# Shaping a minibinder against an Enterobacter CcdB protein

The target is a CcdB family protein from Enterobacter, or possibly one domain of it. The family is best known for toxins that poison DNA gyrase.

Target sequence: MCFQFDVYRNPSNRTCEYQPYFMIIQHDYYDDLSTRLIVPLSYHNHLRGYSNAATPLVNLEFQTYFLNTANITHVETKNLIIRIMYVICAVQEAVFLQELMR

Starting binder, 66 residues: SPLMTIDITAEQARGAAATADASIRRVLRRLGHSPEEVDRRTSRPMRSFREFLERALRESERARAQ

Modelled complex:
Amino acid sequence: MCFQFDVYRNPSNRTCEYQPYFMIIQHDYYDDLSTRLIVPLSYHNHLRGYSNAATPLVNLEFQTYFLNTANITHVETKNLIIRIMYVICAVQEAVFLQELMR
Amino acid sequence: SPLMTIDITAEQARGAAATADASIRRVLRRLGHSPEEVDRRTSRPMRSFREFLERALRESERARAQ
């Protein structure tokens, strides 16, 4: 189960060079578990010094990325397999639910 | 677990929220949702995202004050 603000590895071999991770921003459609809205975490060099109010900096595992809110897209939940980061305070419950949903 | 932090200013928080709102609505329209459904499906994720950005802003301000 994908929770809001969890971070996943981008599964696309073609685009992961530019945006290696996705952060979930759409949470809990109980009737629609097939897709999620995500914000890409993009490598700094692909914005070419571009920094504006739309692209806050994200530090993850000693790397800096842009939170690319201008490029929100949807992805199928089945393709979000490798979770990098939990954000939700109820960590034990979330981990237990994710194991059940596997 | 990896640590994730966000370096963000107040201007960036406002801009990121506005840009995210527009982007979400664009995606939902492309999926064929009616204007009413777009409004409904946008409101809750955006409320949570604004709260997330507010928390990130407070943490970022705290880190800069040190």
């Amino acid at each position: 189960m994908c929770f809001q603000f969890d971070v996943y590895r981008n599964p696309s071999n073609r685009t992961c060079e530019y945006q290696p991770y996705f952060m979930i921003i759409q949470h809990d459609y109980y009737d629609d578990l097939s897709t999620r809205l995500i914000v890409p975490l993009s490598y700094h060099n692909h914005l070419r010094g571009y920094s504006n109010a739309a692209t806050p900096l994200v530090n993850l595992e000693f790397q800096t990325y842009f939170l690319n809110t201008a490029n929100i897209t949807h992805v199928e939940t089945k393709n979000l397999i490798i979770r990098i980061m939990y954000v939700i305070c109820a960590v034990q419950e979330a981990v237990f639910l994710q194991e059940l949903m596997r | 677990s990896p640590l994730m932090t966000i370096d963000i200013t107040a201007e960036q928080a406002r801009g990121a929220a506005a840009t995210a709102d527009a982007s979400i609505r664009r995606v939902l329209r492309r999926l064929g949702h009616s204007p009413e459904e777009v409004d409904r499906r946008t409101s809750r994720p955006m409320r949570s995202f604004r709260e997330f950005l507010e928390r990130a802003l407070r943490e970022s301000e705290r880190a800069r004050a040190q």

The site spans the target's strand at L57 to N59, its loop from T69 to I72, and a nonpolar surface that includes F5, M23, I25 and L37. The binder meets it with a short strand and two helices.

Every structure and outcome here comes from prediction, with no binding measured. Each round mutates the best binder so far, called the incumbent, which is replaced only by a variant predicted to do better.

## The strand and the rim

On the binder's strand, M4 rests against target V7, V58 and L60, while I8, just past the strand, touches target P56. Is it true that M4W+I8V and the incumbent are predicted to bind about equally?

True, so the incumbent stays. W4 keeps the same partners and adds target M85, and V8 still meets P56. Both sites seem to accept nonpolar side chains of a different size.

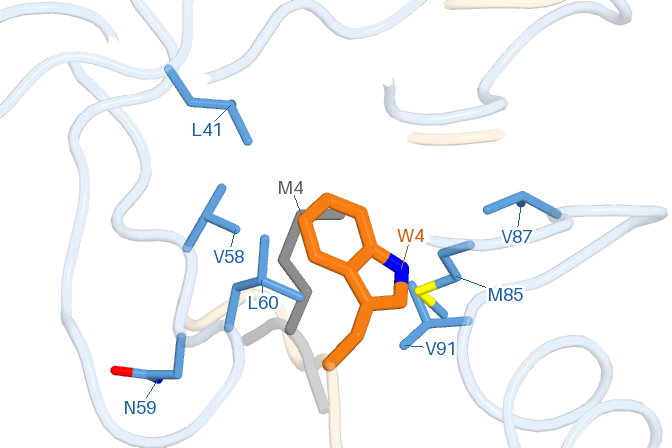
M4W near target V58, L60 and M85, with the old side chain gray, the new one orange and target residues blue. Throughout, dashed lines are the polar contacts of just the one model drawn; the description keeps to bonds found in a majority of the models.

Binder M4 still lies on target V7, V58 and L60, and R44, in the second helix, only grazes target H27. Would the modelled binding be better or worse after M4L+R44Q?

Neither, it should be similar, and the pair is dropped. L4 trades target V7 for M85, and Q44 merely brushes target Q4 and H27. One greasy contact appears to stand in for another.

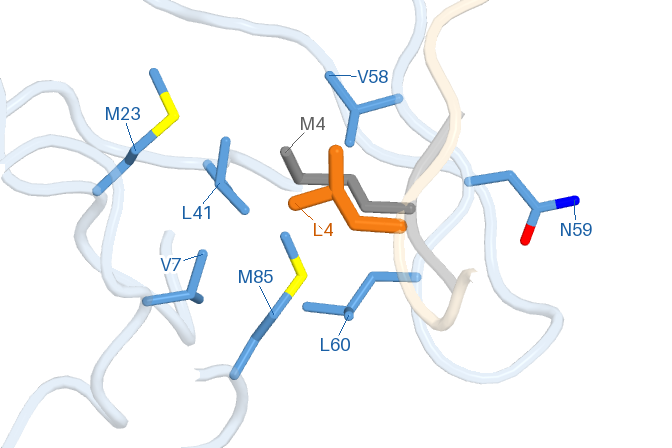
M4L among target V7, V58, L60 and M85.

Binder L3 skims target N59, L60, E61 and M85, and L31, in the first helix, skims target H74. Would L3Q+L31K be expected to raise or lower binding?

It would likely leave binding unchanged, so nothing is kept. Q3 remains marginal, K31 leans on H74, and binder T5 loses a hydrogen bond to target N59. These peripheral positions seem to tolerate polar residues.

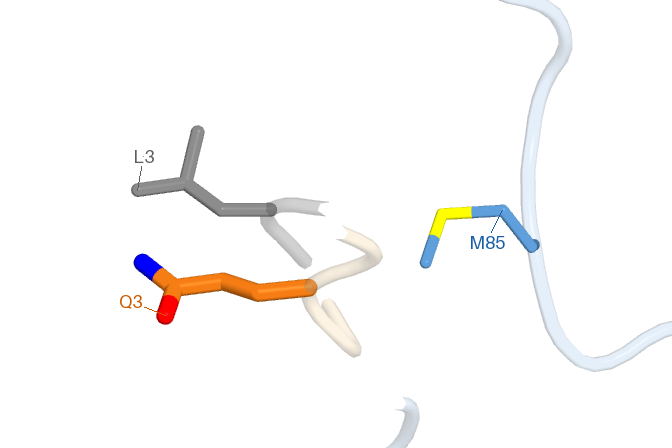
L3Q beside target M85.

## Along the two helices

Binder T19 sits against target T69 and A70, and R44 has only its glancing contact with target H27. True or false: T19N+R44I should bind about as well as the incumbent?

False. It is predicted to bind better and becomes the incumbent. N19 keeps the threonine's partners, while I44 settles against target H27 and Y30. The backbone of binder A16 gains a hydrogen bond to target T69, though binder A20 and S23 lose contacts with that residue. Isoleucine plausibly suits the two rings better than a flexible, charged arginine, but neither mutation can be credited alone.

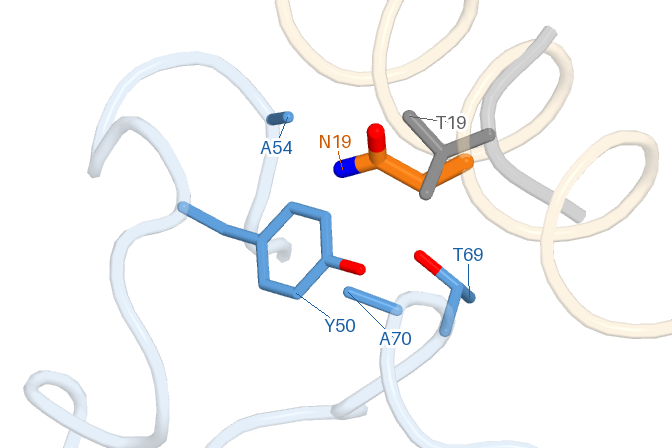
T19N near target A54, T69 and A70.

Binder A13, in the first helix, has no lasting contact with the target. Is binding predicted to be better or worse after A13K?

Better, and K13 is carried forward. The lysine has no lasting contact either, although binder A20 regains its touch on target T69. The contacts do not really explain the gain.

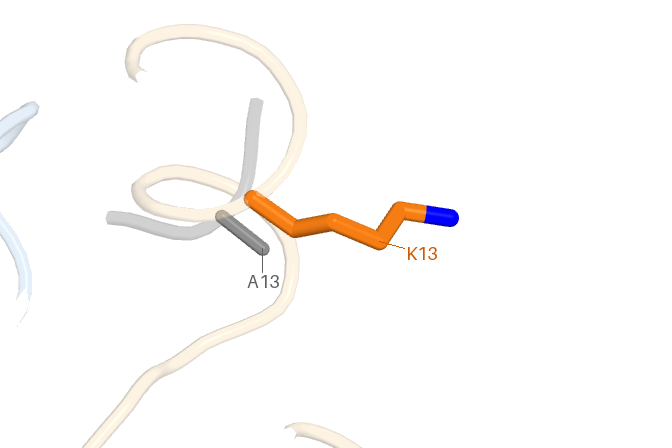
A13K, with no target residue close enough to draw.

Binder V27 nestles against target L37 and H74. Relative to the incumbent, would V27T be expected to raise or lower binding?

Lower it, most likely, so valine stays. T27 hydrogen bonds to the backbone of target I72 and touches T73, in place of the old contacts. Threonine has nearly the shape of valine, which suggests that the new bond does not repay the lost nonpolar packing.

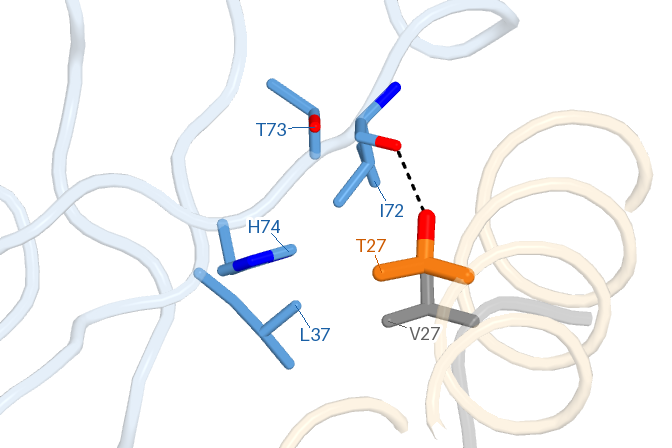
V27T among target L37, I72, T73 and H74.

In the binder's second helix, F49 lies on target F5, I25 and T69. Does the claim hold that F49Y and the incumbent bind about equally in the model?

No. The variant is predicted to bind far worse and is discarded. The binder shifts its pose, leaving Y49 against target V95 and Q98. The original patch probably offers no good partner for a buried hydroxyl.

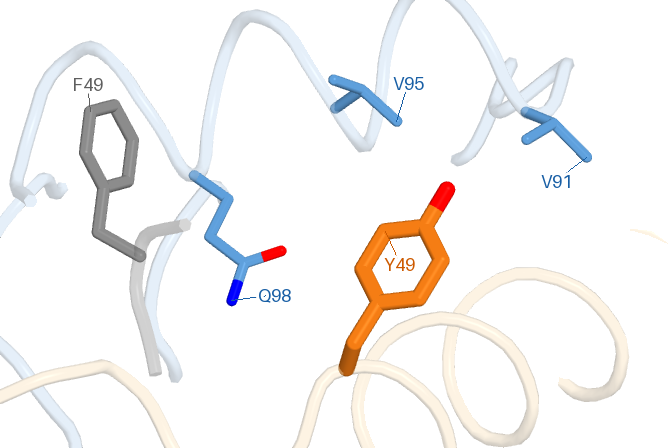
F49Y near target V91, V95 and Q98, with the old binder laid onto the new pose.

Binder A20 faces target T69 from the first helix. Would the binder be expected to do better or worse after A20L?

Far worse, by the prediction, so alanine remains. L20 reaches target I25 as well as T69, but binder A16 and S23 lose hydrogen bonds to target T69 and I72 respectively, and binder V27 leaves target H74. The extra bulk seems to disturb how the helix sits on the loop.

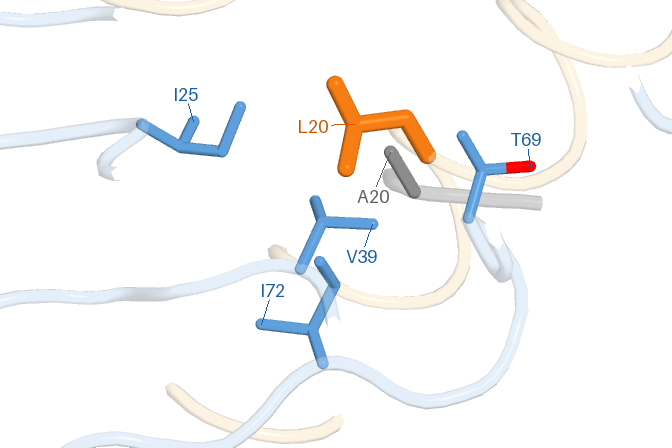
A20L among target I25, V39, T69 and I72.

## The N-terminus and the middle of the site

Binder P2 touches target M85 and makes a backbone hydrogen bond with V87. Binder T5 bonds to target N59, both backbone to backbone and through a side chain. Would P2F+T5N be expected to raise or lower binding?

Lower it, most likely, and the pair is set aside. N5 preserves the bonds to N59, whereas F2 finds no stable partner. The loosened N-terminus is a plausible cause, though the mutations are not tested separately.

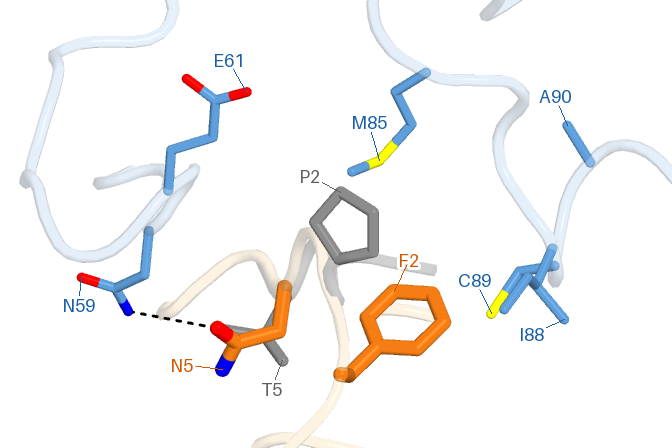
P2F+T5N near target N59, E61 and M85.

Binder F49 still covers target F5, I25 and T69. True or false: F49Q should bind about as well as the incumbent?

False. Predicted binding is far worse, and phenylalanine stays. Q49 holds no steady contact, and the binder moves so that its I6, I8 and K13 meet the area of target F96 and L97. As with tyrosine, a polar group appears unwelcome on the original patch.

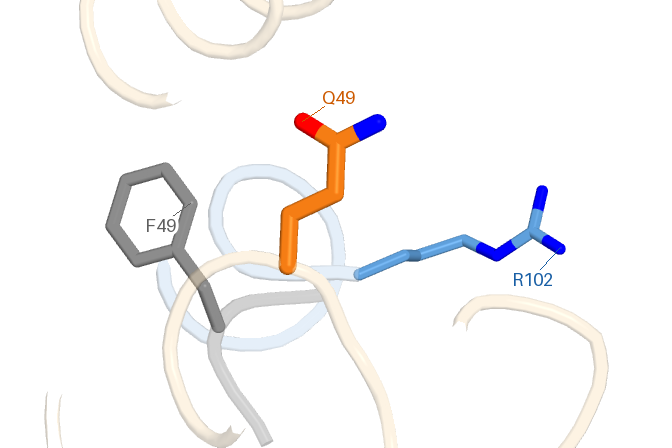
F49Q near target R102, with the old binder laid onto the new pose.

Binder V27 lies against target L37 and H74. Would modelled binding be better or worse after V27W?

Worse, apparently, so it is not kept. W27 retains H74 but loses L37, and binder A16 and A20 lose contacts with target T69. Taken with threonine, this suggests a site for a side chain that is both compact and nonpolar.

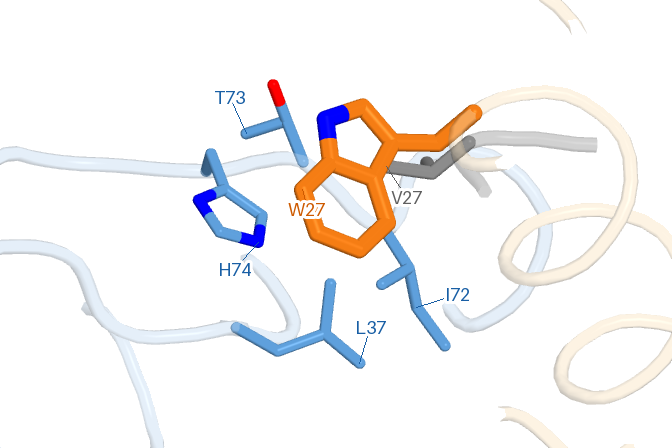
V27W among target L37, I72, T73 and H74.

Binder R26 hydrogen bonds to the backbone of target A70. Relative to the incumbent, would R26L be expected to raise or lower binding?

Neither; it would likely make little difference, and arginine stays. L26 makes no lasting contact, so the bond seems dispensable, perhaps because water can readily replace it.

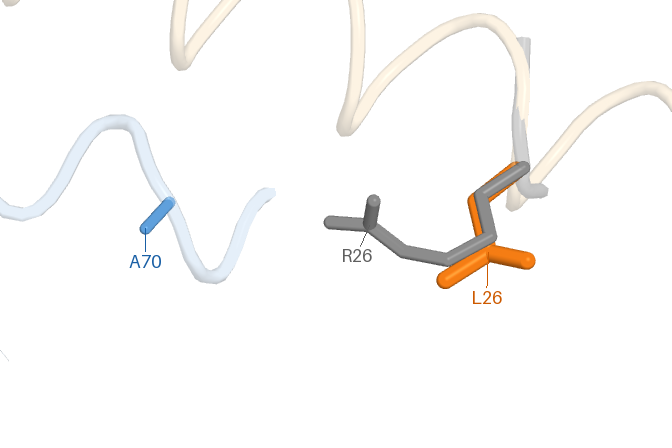
R26L beside target A70.

## The second helix

Binder P45 only brushes target Q4, I25 and H27. Is it true that P45D and the incumbent are predicted to bind about equally?

False. The variant should bind better, and it takes over as incumbent. D45 packs against target Q26 and hydrogen bonds to the backbone of H27, while binder R41 gains a bond to target Q26. Aspartate can accept a hydrogen bond from a backbone amide, which probably suits this loop. Removing proline may also ease the helix.

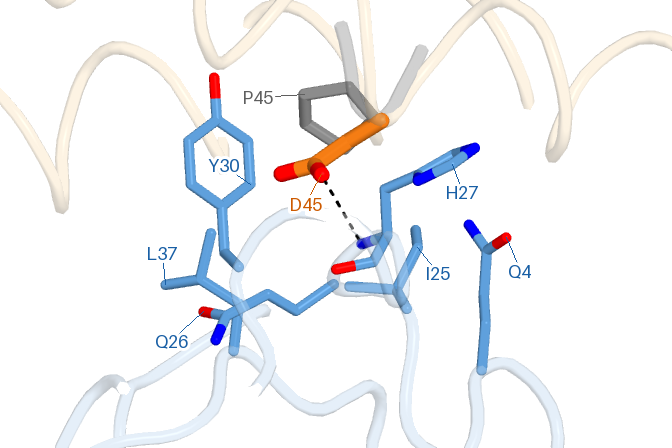
P45D near target Q4, I25, Q26, H27 and Y30.

Further along the helix, binder R55 has no stable target partner. Would the binder be expected to bind better or worse after R55L?

Neither, it should be similar, and the incumbent holds. L55 reaches target A90 and V91, but this outlying nonpolar contact evidently adds little.

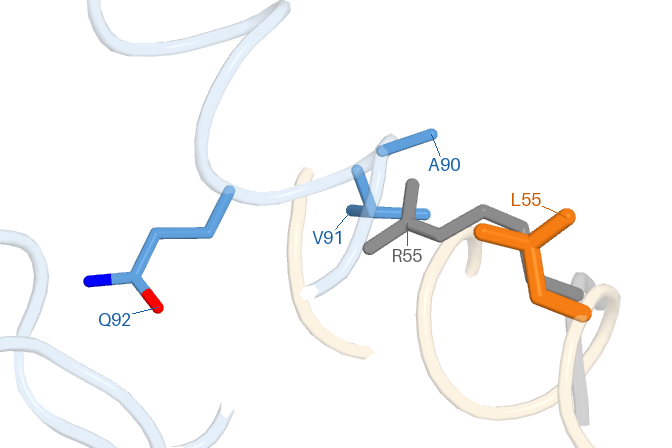
R55L near target A90, V91 and Q92.

Binder F49 remains on target F5, I25 and T69. Would F49V be expected to raise or lower binding?

It would likely leave binding unchanged, and is not adopted. V49 keeps only F5, while binder I24 picks up target I25 and binder M4 moves from target V7 to M23. Nonpolar character seems to matter more here than an aromatic ring. Unlike tyrosine and glutamine, however, valine is tested with D45 present, which may help it.

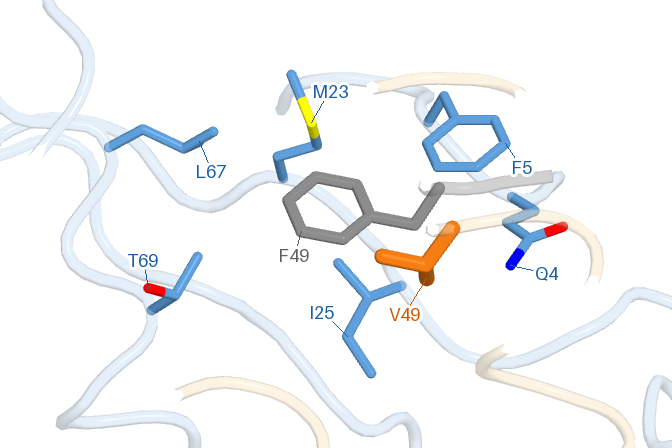
F49V among target F5, M23, I25, L67 and T69.

## The first helix and the strand

Binder L31 leans on target H74. True or false: L31F should bind about as well as the incumbent?

True, so leucine stays. F31 meets the same histidine, as lysine did earlier, suggesting that this edge position has little preference among them.

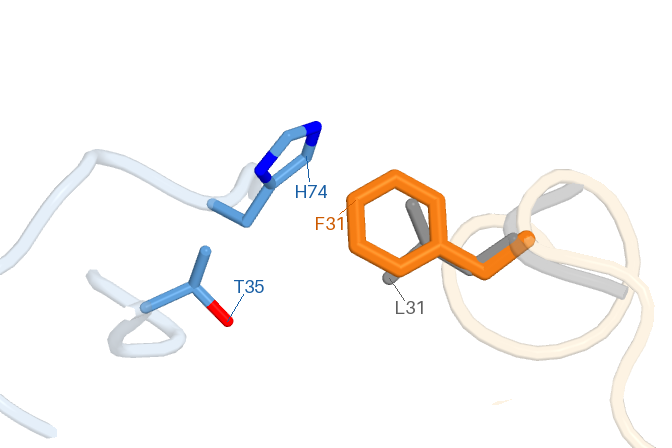
L31F beside target T35 and H74.

Binder I6 lightly touches target P56, L57 and V58. Is binding predicted to be better or worse after I6L?

Neither, and the incumbent is retained. L6 sits more firmly on V58, but binder M4 loses target M85 and binder T5 loses a hydrogen bond to target N59. The gain and losses may cancel.

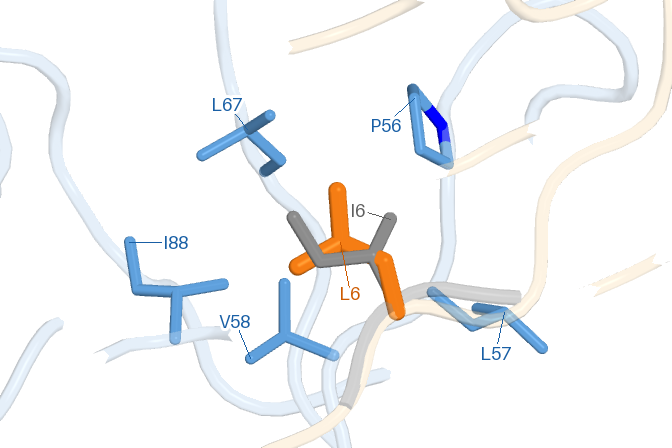
I6L near target P56, L57 and V58.

Binder A20 still touches target T69, in an incumbent that now carries D45. On this background, would A20L be expected to raise or lower binding?

Lower it, most likely, so it is rejected. L20 meets target T69 and I72, and binder N19 gains contacts, but binder Q12 loses its hold on target A54 and T55. The details differ from the earlier attempt, yet both suggest that leucine crowds the helix out of its preferred seat.

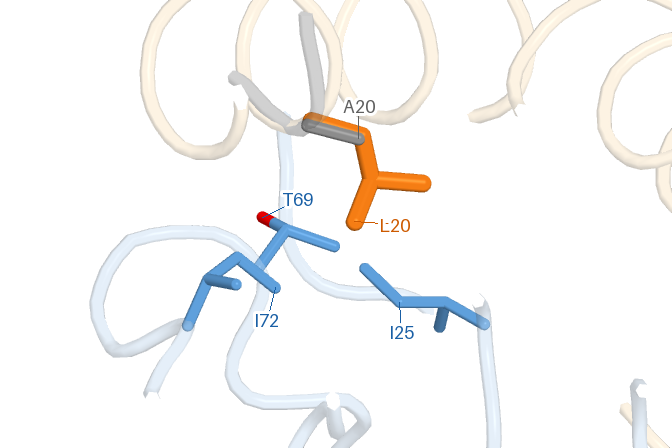
A20L among target I25, T69 and I72.

Binder Q12 hydrogen bonds to the backbone of target A53 and T55 and packs against A54, T55 and P56. Does the claim hold that Q12L and the incumbent bind about equally in the model?

It does, and glutamine stays. L12 keeps only the contact with A54. The lost bonds may bring little net benefit, since polar groups must shed water to form them.

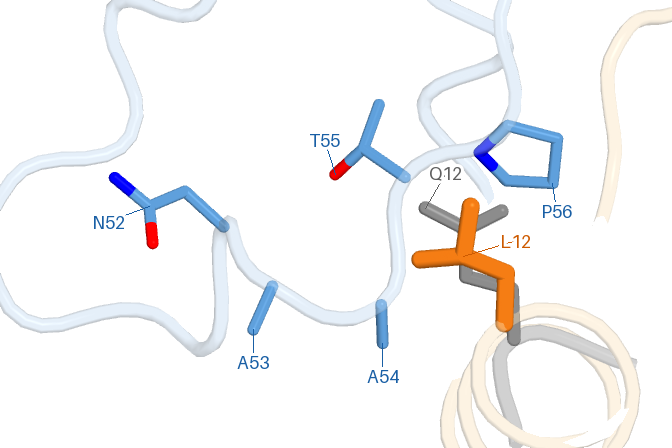
Q12L near target A53, A54, T55 and P56.

## The whole interface

The best design carries A13K+T19N+R44I+P45D. It is predicted to bind far better than the start, and its interface is modelled with confidence.

Best binder: SPLMTIDITAEQKRGAAANADASIRRVLRRLGHSPEEVDRRTSIDMRSFREFLERALRESERARAQ

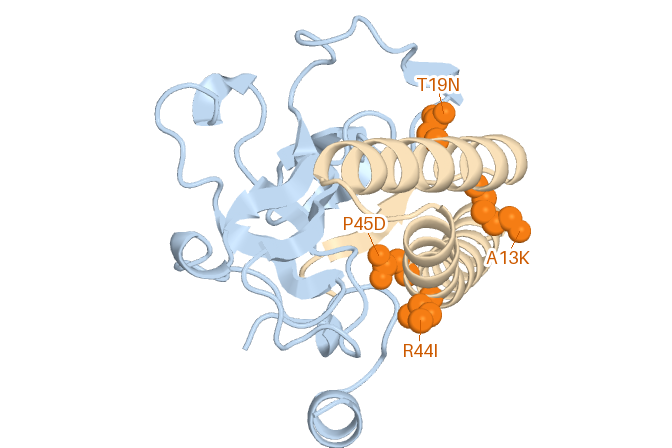
The final complex, with the target pale blue, the binder pale orange and side chains that differ from the start as orange spheres.

What does this target want from a binder? The predictions favor a strand whose T5 and D7 pair through their backbones with target N59 and L57, beside a nonpolar residue at binder position 4. They favor keeping the first helix close to the target's T69 to I72 loop, with a small alanine at 20, a hydrogen-bonding serine at 23 (never varied) and a compact, nonpolar valine at 27.

In the second helix, they favor phenylalanine or valine at 49 over target F5, and aspartate at 45 to bond with the backbone of target H27. Isoleucine at 44, against target H27 and Y30, is supported only together with N19, and the benefit of binder K13 is unexplained.

The predictions argue against polar groups at binder position 49, leucine at 20, threonine or tryptophan at 27, and the P2F+T5N pair. The substitutions tried at 12, 26, 31 and 55 make little predicted difference, so a contact gained or lost is not by itself a reliable guide.